The target is BC_4937, a UPF0349 protein from Bacillus cereus, with the sequence: MIKPLIEFCVGNLASGSQAALEKLEKDPNLDVMEYGCLGYCGICFEGPFALVNGEVVQGATVEELVNNVYEYLDENPMF

The site considered here spans two helical stretches and nearby loops, mixing many acidic side chains with hydrophobic ones and some lysines. The binder is an antibody Fv, numbered sequentially along each chain, that starts as: VH: QVQLQQSGPRLVRPSQTLSLTCAISGDSDTSSFTRYSWIRQSPSRGLEWLGRTKLSNPKSNKYAVSVESRITVNPDTSRNQFTLQLNSVTPEDTALYYCARMDGPYIPYGYFDYWGQGTLVTVSS VL: QSALTQPASVSGSPGQSITISCTGTSSDSGLAYDVHWYQQHPDKAPKVLLYEDSKRASGVSSRFSGSKSGNTASLTISGLQAEDQADYHCQSALSPTSLVFGGGTKLTVL

The predicted pose of the binder on its target:
Amino acid sequence: MIKPLIEFCVGNLASGSQAALEKLEKDPNLDVMEYGCLGYCGICFEGPFALVNGEVVQGATVEELVNNVYEYLDENPMF
Amino acid sequence: QVQLQQSGPRLVRPSQTLSLTCAISGDSDTSSFTRYSWIRQSPSRGLEWLGRTKLSNPKSNKYAVSVESRITVNPDTSRNQFTLQLNSVTPEDTALYYCARMDGPYIPYGYFDYWGQGTLVTVSS
Amino acid sequence: QSALTQPASVSGSPGQSITISCTGTSSDSGLAYDVHWYQQHPDKAPKVLLYEDSKRASGVSSRFSGSKSGNTASLTISGLQAEDQADYHCQSALSPTSLVFGGGTKLTVL
Repeated sequence: MIKPLIEFCVGNLASGSQAALEKLEKDPNLDVMEYGCLGYCGICFEGPFALVNGEVVQGATVEELVNNVYEYLDENPMF
Repeated sequence: QVQLQQSGPRLVRPSQTLSLTCAISGDSDTSSFTRYSWIRQSPSRGLEWLGRTKLSNPKSNKYAVSVESRITVNPDTSRNQFTLQLNSVTPEDTALYYCARMDGPYIPYGYFDYWGQGTLVTVSS
Repeated sequence: QSALTQPASVSGSPGQSITISCTGTSSDSGLAYDVHWYQQHPDKAPKVLLYEDSKRASGVSSRFSGSKSGNTASLTISGLQAEDQADYHCQSALSPTSLVFGGGTKLTVL
């Protein structure tokens, strides 16, 4: 019923996480949003990342980031 | 070429534990994304996904709701294999059991590209 | 009962085309995740035939095609041959973490 929120930083998208956003946007059970990168500059330059219900999730690659988002949701069910 | 070889007893008595092993060979892909599942098949239920594991991360284990109170899947990275334990079996657990490899890193989009040969397990007195 | 519904059986003659459907339980959300198809000959393990709705697995004939629209995925076999006689299963996900198979369809080639 309530959708998990996946948030991307615009700076990180420009640096390479765009493909991860595009993959996750296809999932109708996720609420995917983008916004400006505030306070995450160190993480943003380390590689792809997203916030999953407010928690930082990273990956070494786009594919690893997407996988780690789904693993986080599996291990942290909302209800 | 990837091969999944199954082993384990074919007859189990009611209330006991069903245990099967799946050995993986020929797979050079040791990525952190690769997942393996147990799937069973019966005339009344068709194919039924039971659960999955990663060899590198058992924290990612997930089980079907119908069996989650009775099932354990244990990876063994050192032997490149994984096991199924299904506790407290009844005759309704009689089925053809398969292990299978899931391709792709995206859990809800995954499909099974390699299957074991199948093990018919009968639960009977 | 499976959350993915397939007809129990279909039949066709050599050379004809047939279609096997796979329908989800909720018409409002449709089939949210990709649908995959497996072919299973008697006494054999299933073998992946199509993945991601319409992509053919390695070595699979172009006679096999797939589509998805709304709440229904379809497997179409054109130029039906005797060796196509088998069981066909669809598979998808119920949730981000839970997978499901259809009930299966027995194809008979007359």

All structures and outcomes are computed, so statements about binding describe the predicted quality of an interface and rest on no experiment. Each variant is made from the template, the best design up to that point.

Heavy-chain T34->I/K59->R with light-chain P96->Y greatly outperforms the starting design in silico. The start has no reliable placement on the target, whereas light-chain Y96 now lies against target P4, N29, L30, Y70 and L73, a mostly hydrophobic patch suited to an aromatic ring. Heavy-chain I34 makes no consistent contact, and heavy-chain R59 only grazes target D74 and E75. The mutations' separate contributions are unresolved, and all three enter the template.

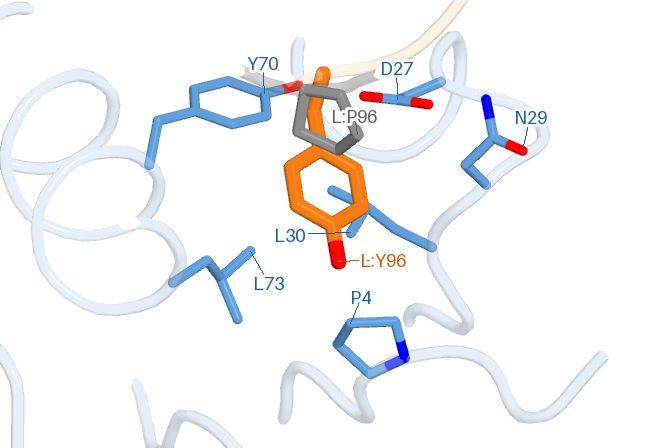
Light-chain P96->Y, with the old side chain in gray, the new one in orange and target P4, D27, N29, L30, Y70 and L73 in blue. In every panel, a dashed line is a polar contact in that particular model; the text follows the consensus of the predictions, so the two can differ.

Heavy-chain N57->S is predicted to destabilize the complex. This CDR-H2 asparagine hydrogen-bonds to target E71 and E75, while serine, probably too short, holds no contact. New salt bridges to target D74 and E75 elsewhere do not compensate, and asparagine stays.

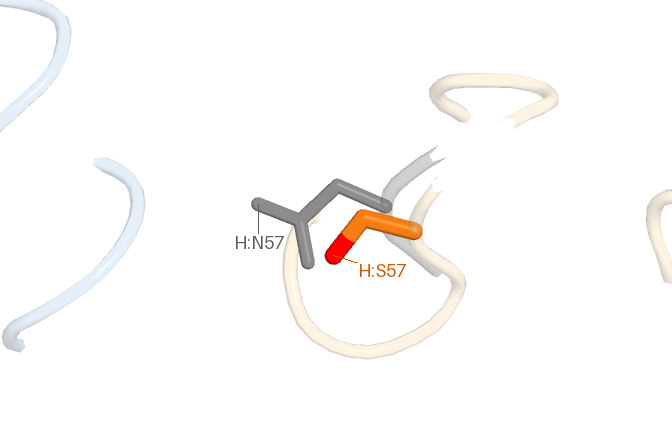
Heavy-chain N57->S, with the old binder superimposed on the new pose and no target residue near enough to draw.

Heavy-chain Y106->I/P108->I with light-chain A32->M gives a predicted loss and is set aside. In CDR-H3, Y106 spans target K23, E63 and V66, whereas isoleucine meets V66 and Y70, perhaps lacking the ring's reach. Heavy-chain position 108 still contacts target Y70, and light-chain position 32 still contacts target P28.

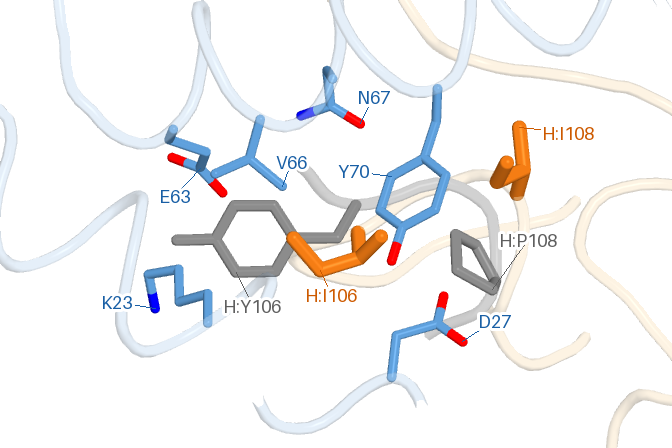
Heavy-chain Y106->I/P108->I beside target K23, E63, V66 and Y70.

Heavy-chain F33->Y underperforms in silico. The CDR-H1 phenylalanine rests against target E63, E64 and N67. Tyrosine adds a hydrogen bond to E63 but leaves E64, and heavy-chain R35 loses its bond to target N67. The hydroxyl may cost more in fit than it returns, and phenylalanine is retained.

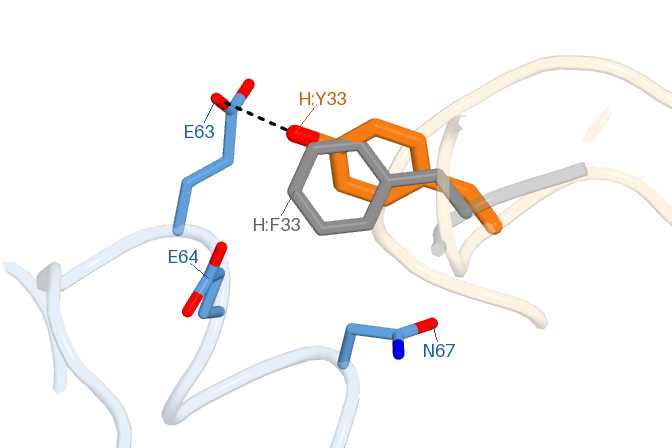
Heavy-chain F33->Y beside target E63, E64 and N67.

Heavy-chain R35->Y/I107->L/Y109->F is a predicted loss, leaving the template unchanged. The two CDR-H3 replacements keep their respective partners, target Y70 and K23. In CDR-H1, arginine's salt bridge to target E71 and hydrogen bond to N67 give way to tyrosine packing and hydrogen bonding at E71. Removing a positive charge beside an acidic helix is one plausible cause.

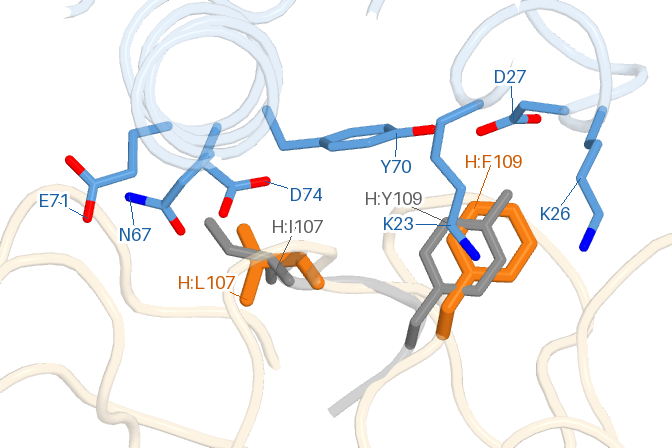
Heavy-chain I107->L/Y109->F near target K23, K26, D27 and Y70.

Heavy-chain K54->N leaves predicted stability about the same and is not adopted. A salt bridge from CDR-H2 to target E71 becomes a hydrogen bond, while heavy-chain N57 and S60 gain contacts with that glutamate. These neighbors may make up for the missing charge.

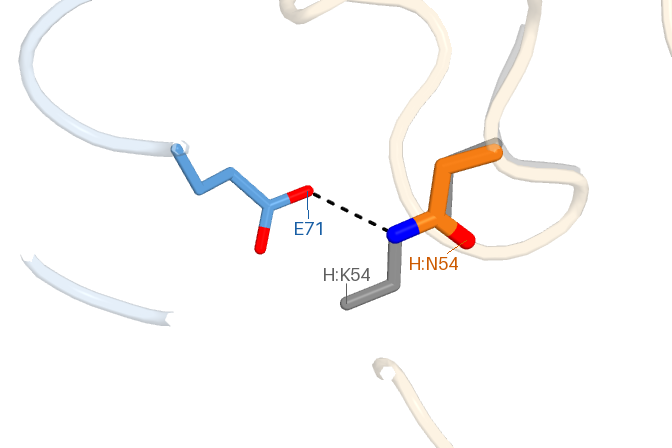
Heavy-chain K54->N beside target E71.

Light-chain Y96->M is predicted to destabilize the complex. Methionine keeps target Y70 and L73 and adds D74, but gives up P4, N29 and L30. This single mutation suggests that the broad CDR-L3 ring joins the target's helix and loops in a way a slender, flexible side chain cannot. Tyrosine stays.

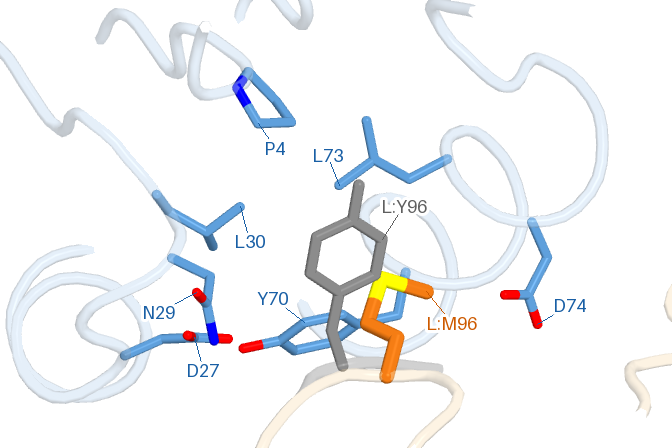
Light-chain Y96->M among target P4, N29, L30, Y70, L73 and D74.

Heavy-chain R35->Y/P105->A with light-chain T97->S underperforms in silico and is dropped. Heavy-chain position 105 still meets target E63, and light-chain position 97 still only brushes D74. Heavy-chain Y35 again lacks the salt bridge to target E71, and heavy-chain N57 loses its hydrogen bonds. Suspicion falls on the arginine's removal, although it is not isolated.

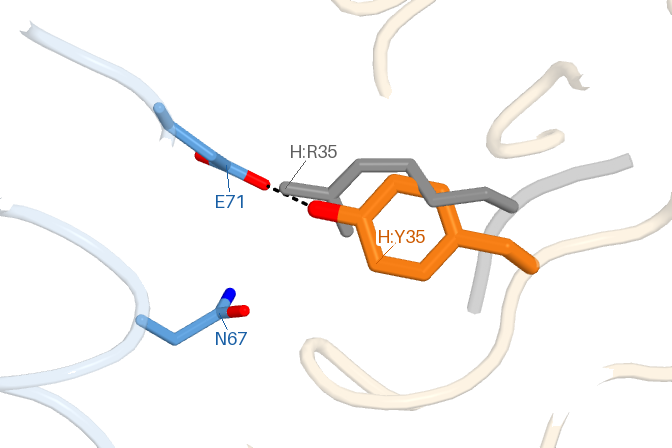
Heavy-chain R35->Y beside target N67 and E71.

Heavy-chain M102->L brings a predicted gain and joins the template. Neither side chain at this CDR-H3 position consistently touches the target. Heavy-chain Y106 picks up target Y70, while heavy-chain R35 loses its bond to N67. Leucine might influence the loop's shape, but the contacts do not explain the result.

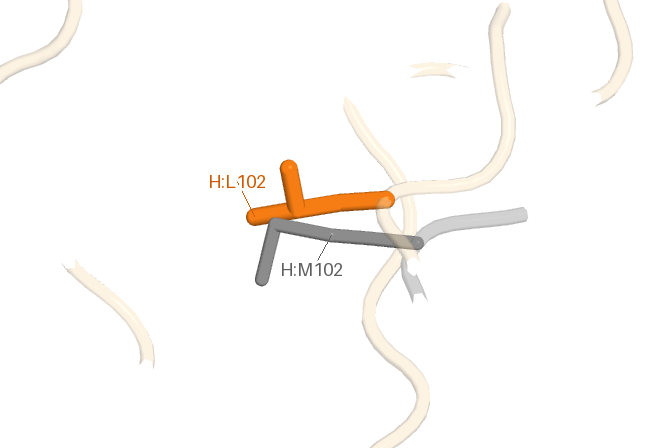
Heavy-chain M102->L, with no target residue near enough to draw.

Heavy-chain I107->H with light-chain Y33->R/T97->H produces a large predicted loss and is discarded. Light-chain Y33 hydrogen-bonds to target D27 and N29, whereas arginine merely skims P28 and N29. The histidines keep their predecessors' contacts, heavy-chain 107 against target Y70 and light-chain 97 faintly at D74. Both the lost CDR-L1 bonds and a more polar neighbor for target Y70 could contribute.

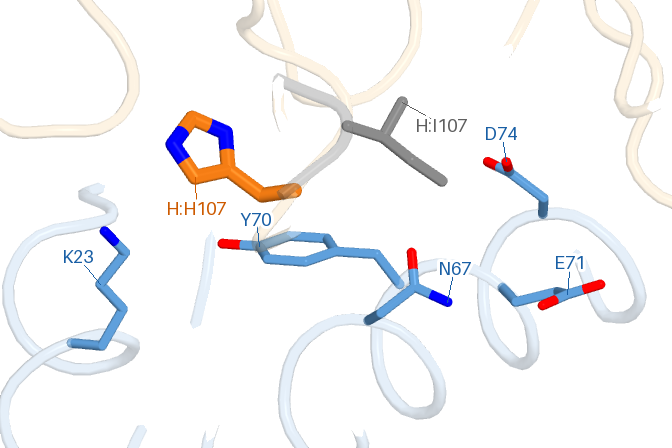
Heavy-chain I107->H near target K23, N67, Y70, E71 and D74.

Heavy-chain P105->L performs on a par with the template in silico. Leucine lies against target E63 as proline does, and contacts elsewhere are both gained and lost. The extra bulk seems to offer nothing, and proline remains.

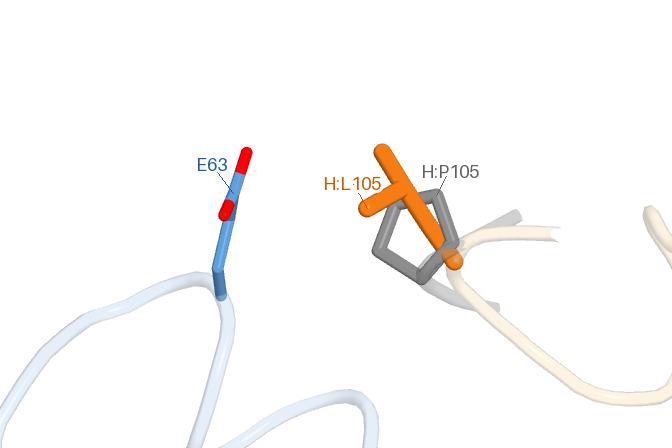
Heavy-chain P105->L beside target E63.

Heavy-chain Y109->R is predicted to destabilize the complex and is not kept. In this template the tyrosine only lightly touches target K23, K26, D27 and Y70, and arginine finds no lasting partner. Heavy-chain Y106 also loses target K23. Repulsion from the nearby lysines is a reasonable inference, despite the site's overall acidity.

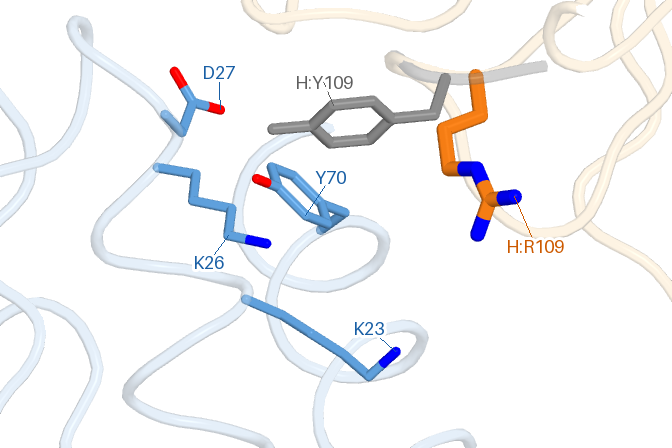
Heavy-chain Y109->R near target K23, K26, D27 and Y70.

Light-chain S29->V outperforms the template in silico and is carried forward. Serine has no persistent contact, but valine settles against target P28, which light-chain Y33 now also reaches. CDR-L1 appears to benefit from surrounding the proline ring with more nonpolar surface.

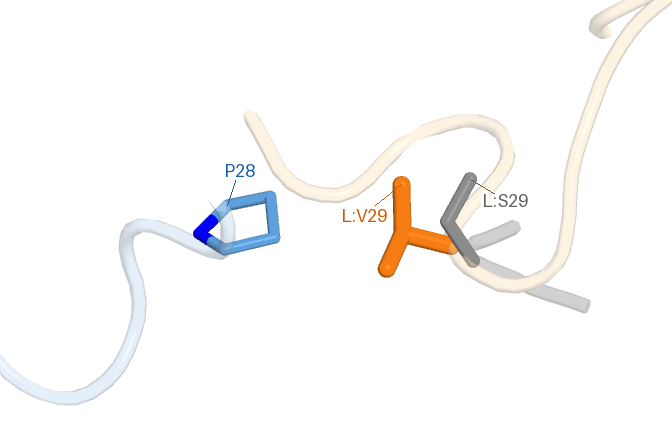
Light-chain S29->V beside target P28.

Heavy-chain R59->K/P105->W with light-chain A32->D is a predicted loss, so the template stands. Tryptophan extends beyond target E63 to K23 and V66 and forms a backbone hydrogen bond with N67. However, heavy-chain Y106 loses target E63, lysine loosens the contact with E75, and aspartate places a charge against nonpolar P28. Any of these could outweigh the added packing.

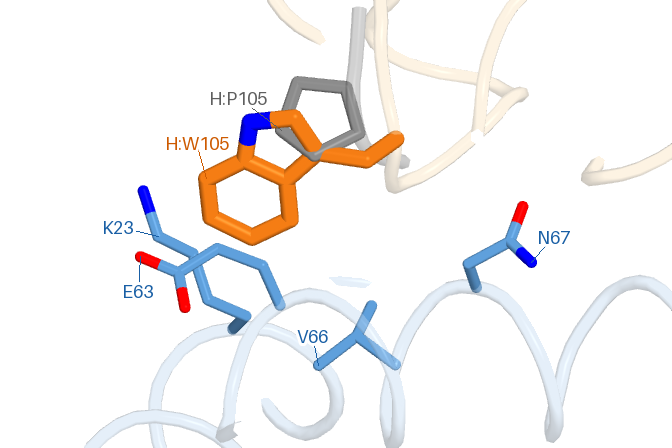
Heavy-chain P105->W among target K23, E63, V66 and N67.

Heavy-chain P105->A makes no appreciable difference in silico and is not retained. Alanine leaves target E63 and scarcely reaches N67, suggesting that proline's packing is dispensable. Heavy-chain R35 also loses its salt bridge to target E71 while CDR-H2 gains contacts, so that bridge can apparently be compensated.

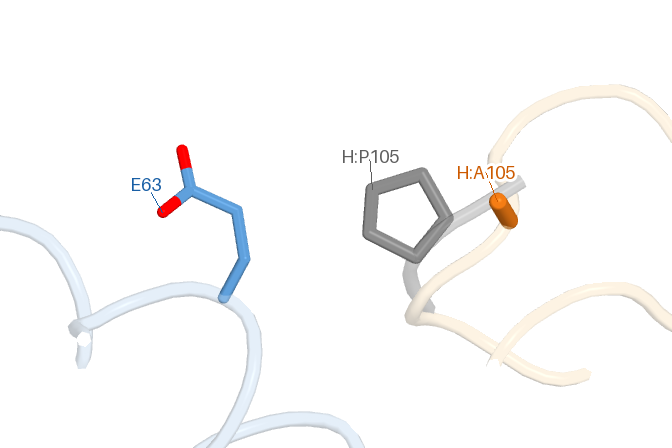
Heavy-chain P105->A beside target E63.

Heavy-chain F33->L/R59->K/Y109->F is predicted to be roughly neutral, and the template is kept. Leucine holds target E64 and N67 but not E63, and lysine only grazes D74 and E75. Phenylalanine at heavy-chain 109 extends its packing from target K23 to K26 and D27. The mutations may each be tolerated, or their effects may cancel.

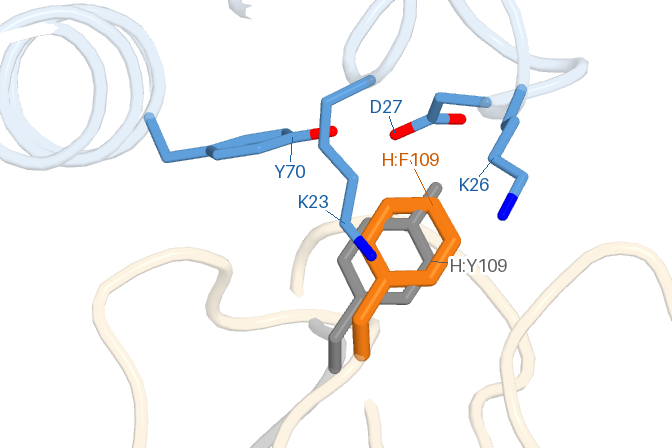
Heavy-chain Y109->F near target K23, K26, D27 and Y70.

Heavy-chain F33->R/R59->K with light-chain V29->S underperforms by a wide margin in silico and is rejected. Arginine hydrogen-bonds to target N67 but abandons E63 and E64, lysine loses E75, and serine releases P28. The salt bridge of heavy-chain R35 shifts from target E71 to D74, suggesting a displaced pose. Undoing the favorable valine probably explains part of the loss.

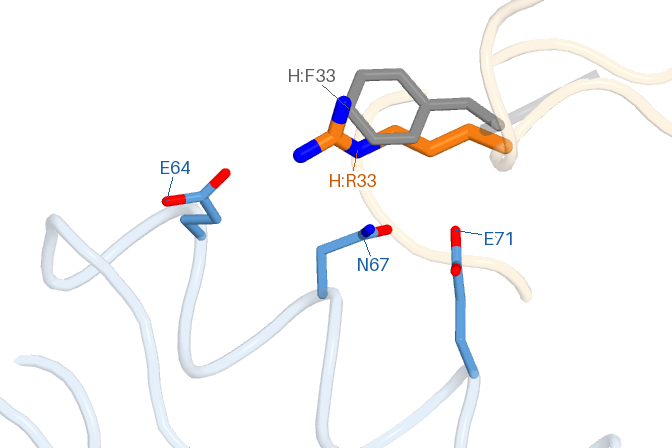
Heavy-chain F33->R near target E64, N67 and E71, with the old binder superimposed on the new pose.

The best design overall carries heavy-chain T34->I/K59->R/M102->L and light-chain S29->V/P96->Y. It far outperforms the start in silico, although confidence in its predicted interface is only moderate. Its sequence is: VH: QVQLQQSGPRLVRPSQTLSLTCAISGDSDTSSFIRYSWIRQSPSRGLEWLGRTKLSNPRSNKYAVSVESRITVNPDTSRNQFTLQLNSVTPEDTALYYCARLDGPYIPYGYFDYWGQGTLVTVSS VL: QSALTQPASVSGSPGQSITISCTGTSSDVGLAYDVHWYQQHPDKAPKVLLYEDSKRASGVSSRFSGSKSGNTASLTISGLQAEDQADYHCQSALSYTSLVFGGGTKLTVL

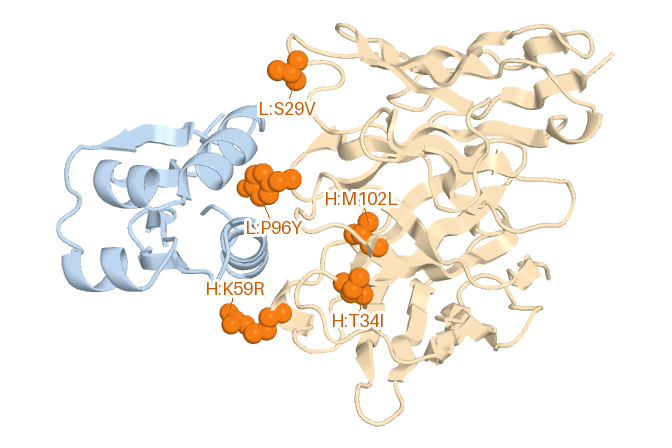
The final complex, with the target in pale blue, the binder in pale orange and side chains that differ from the start as orange spheres.

The predictions favor a binder that covers this target's nonpolar surfaces and offers polar partners along its acidic helix. Light-chain 96 does better with tyrosine than methionine at the patch around target L30, Y70 and L73, and light-chain 29 with nonpolar valine against target P28. Light-chain Y33 hydrogen-bonds to the same loop, while heavy-chain Y106, I107 and P108 supply aromatic and aliphatic surface around target V66 and Y70, although these four are tested only in combinations. Around target E71, D74 and E75, the favored arrangement is the amide of heavy-chain N57 amid the basic heavy-chain residues R35, R52 and K54. Phenylalanine suits heavy-chain 33, and leucine is preferred at heavy-chain 102 without direct contact. Heavy-chain 54 tolerates asparagine, and heavy-chain 105 accepts alanine or leucine.

The predictions disfavor shortening heavy-chain N57, adding a hydroxyl to heavy-chain F33, and placing arginine at heavy-chain 109 near the target's lysines. Less certainly, they argue against tyrosine at heavy-chain 35 and arginine at position 33 of either chain. Positive charge appears best placed beside the acidic end of the target's helix, with the binder's aromatic packing left intact.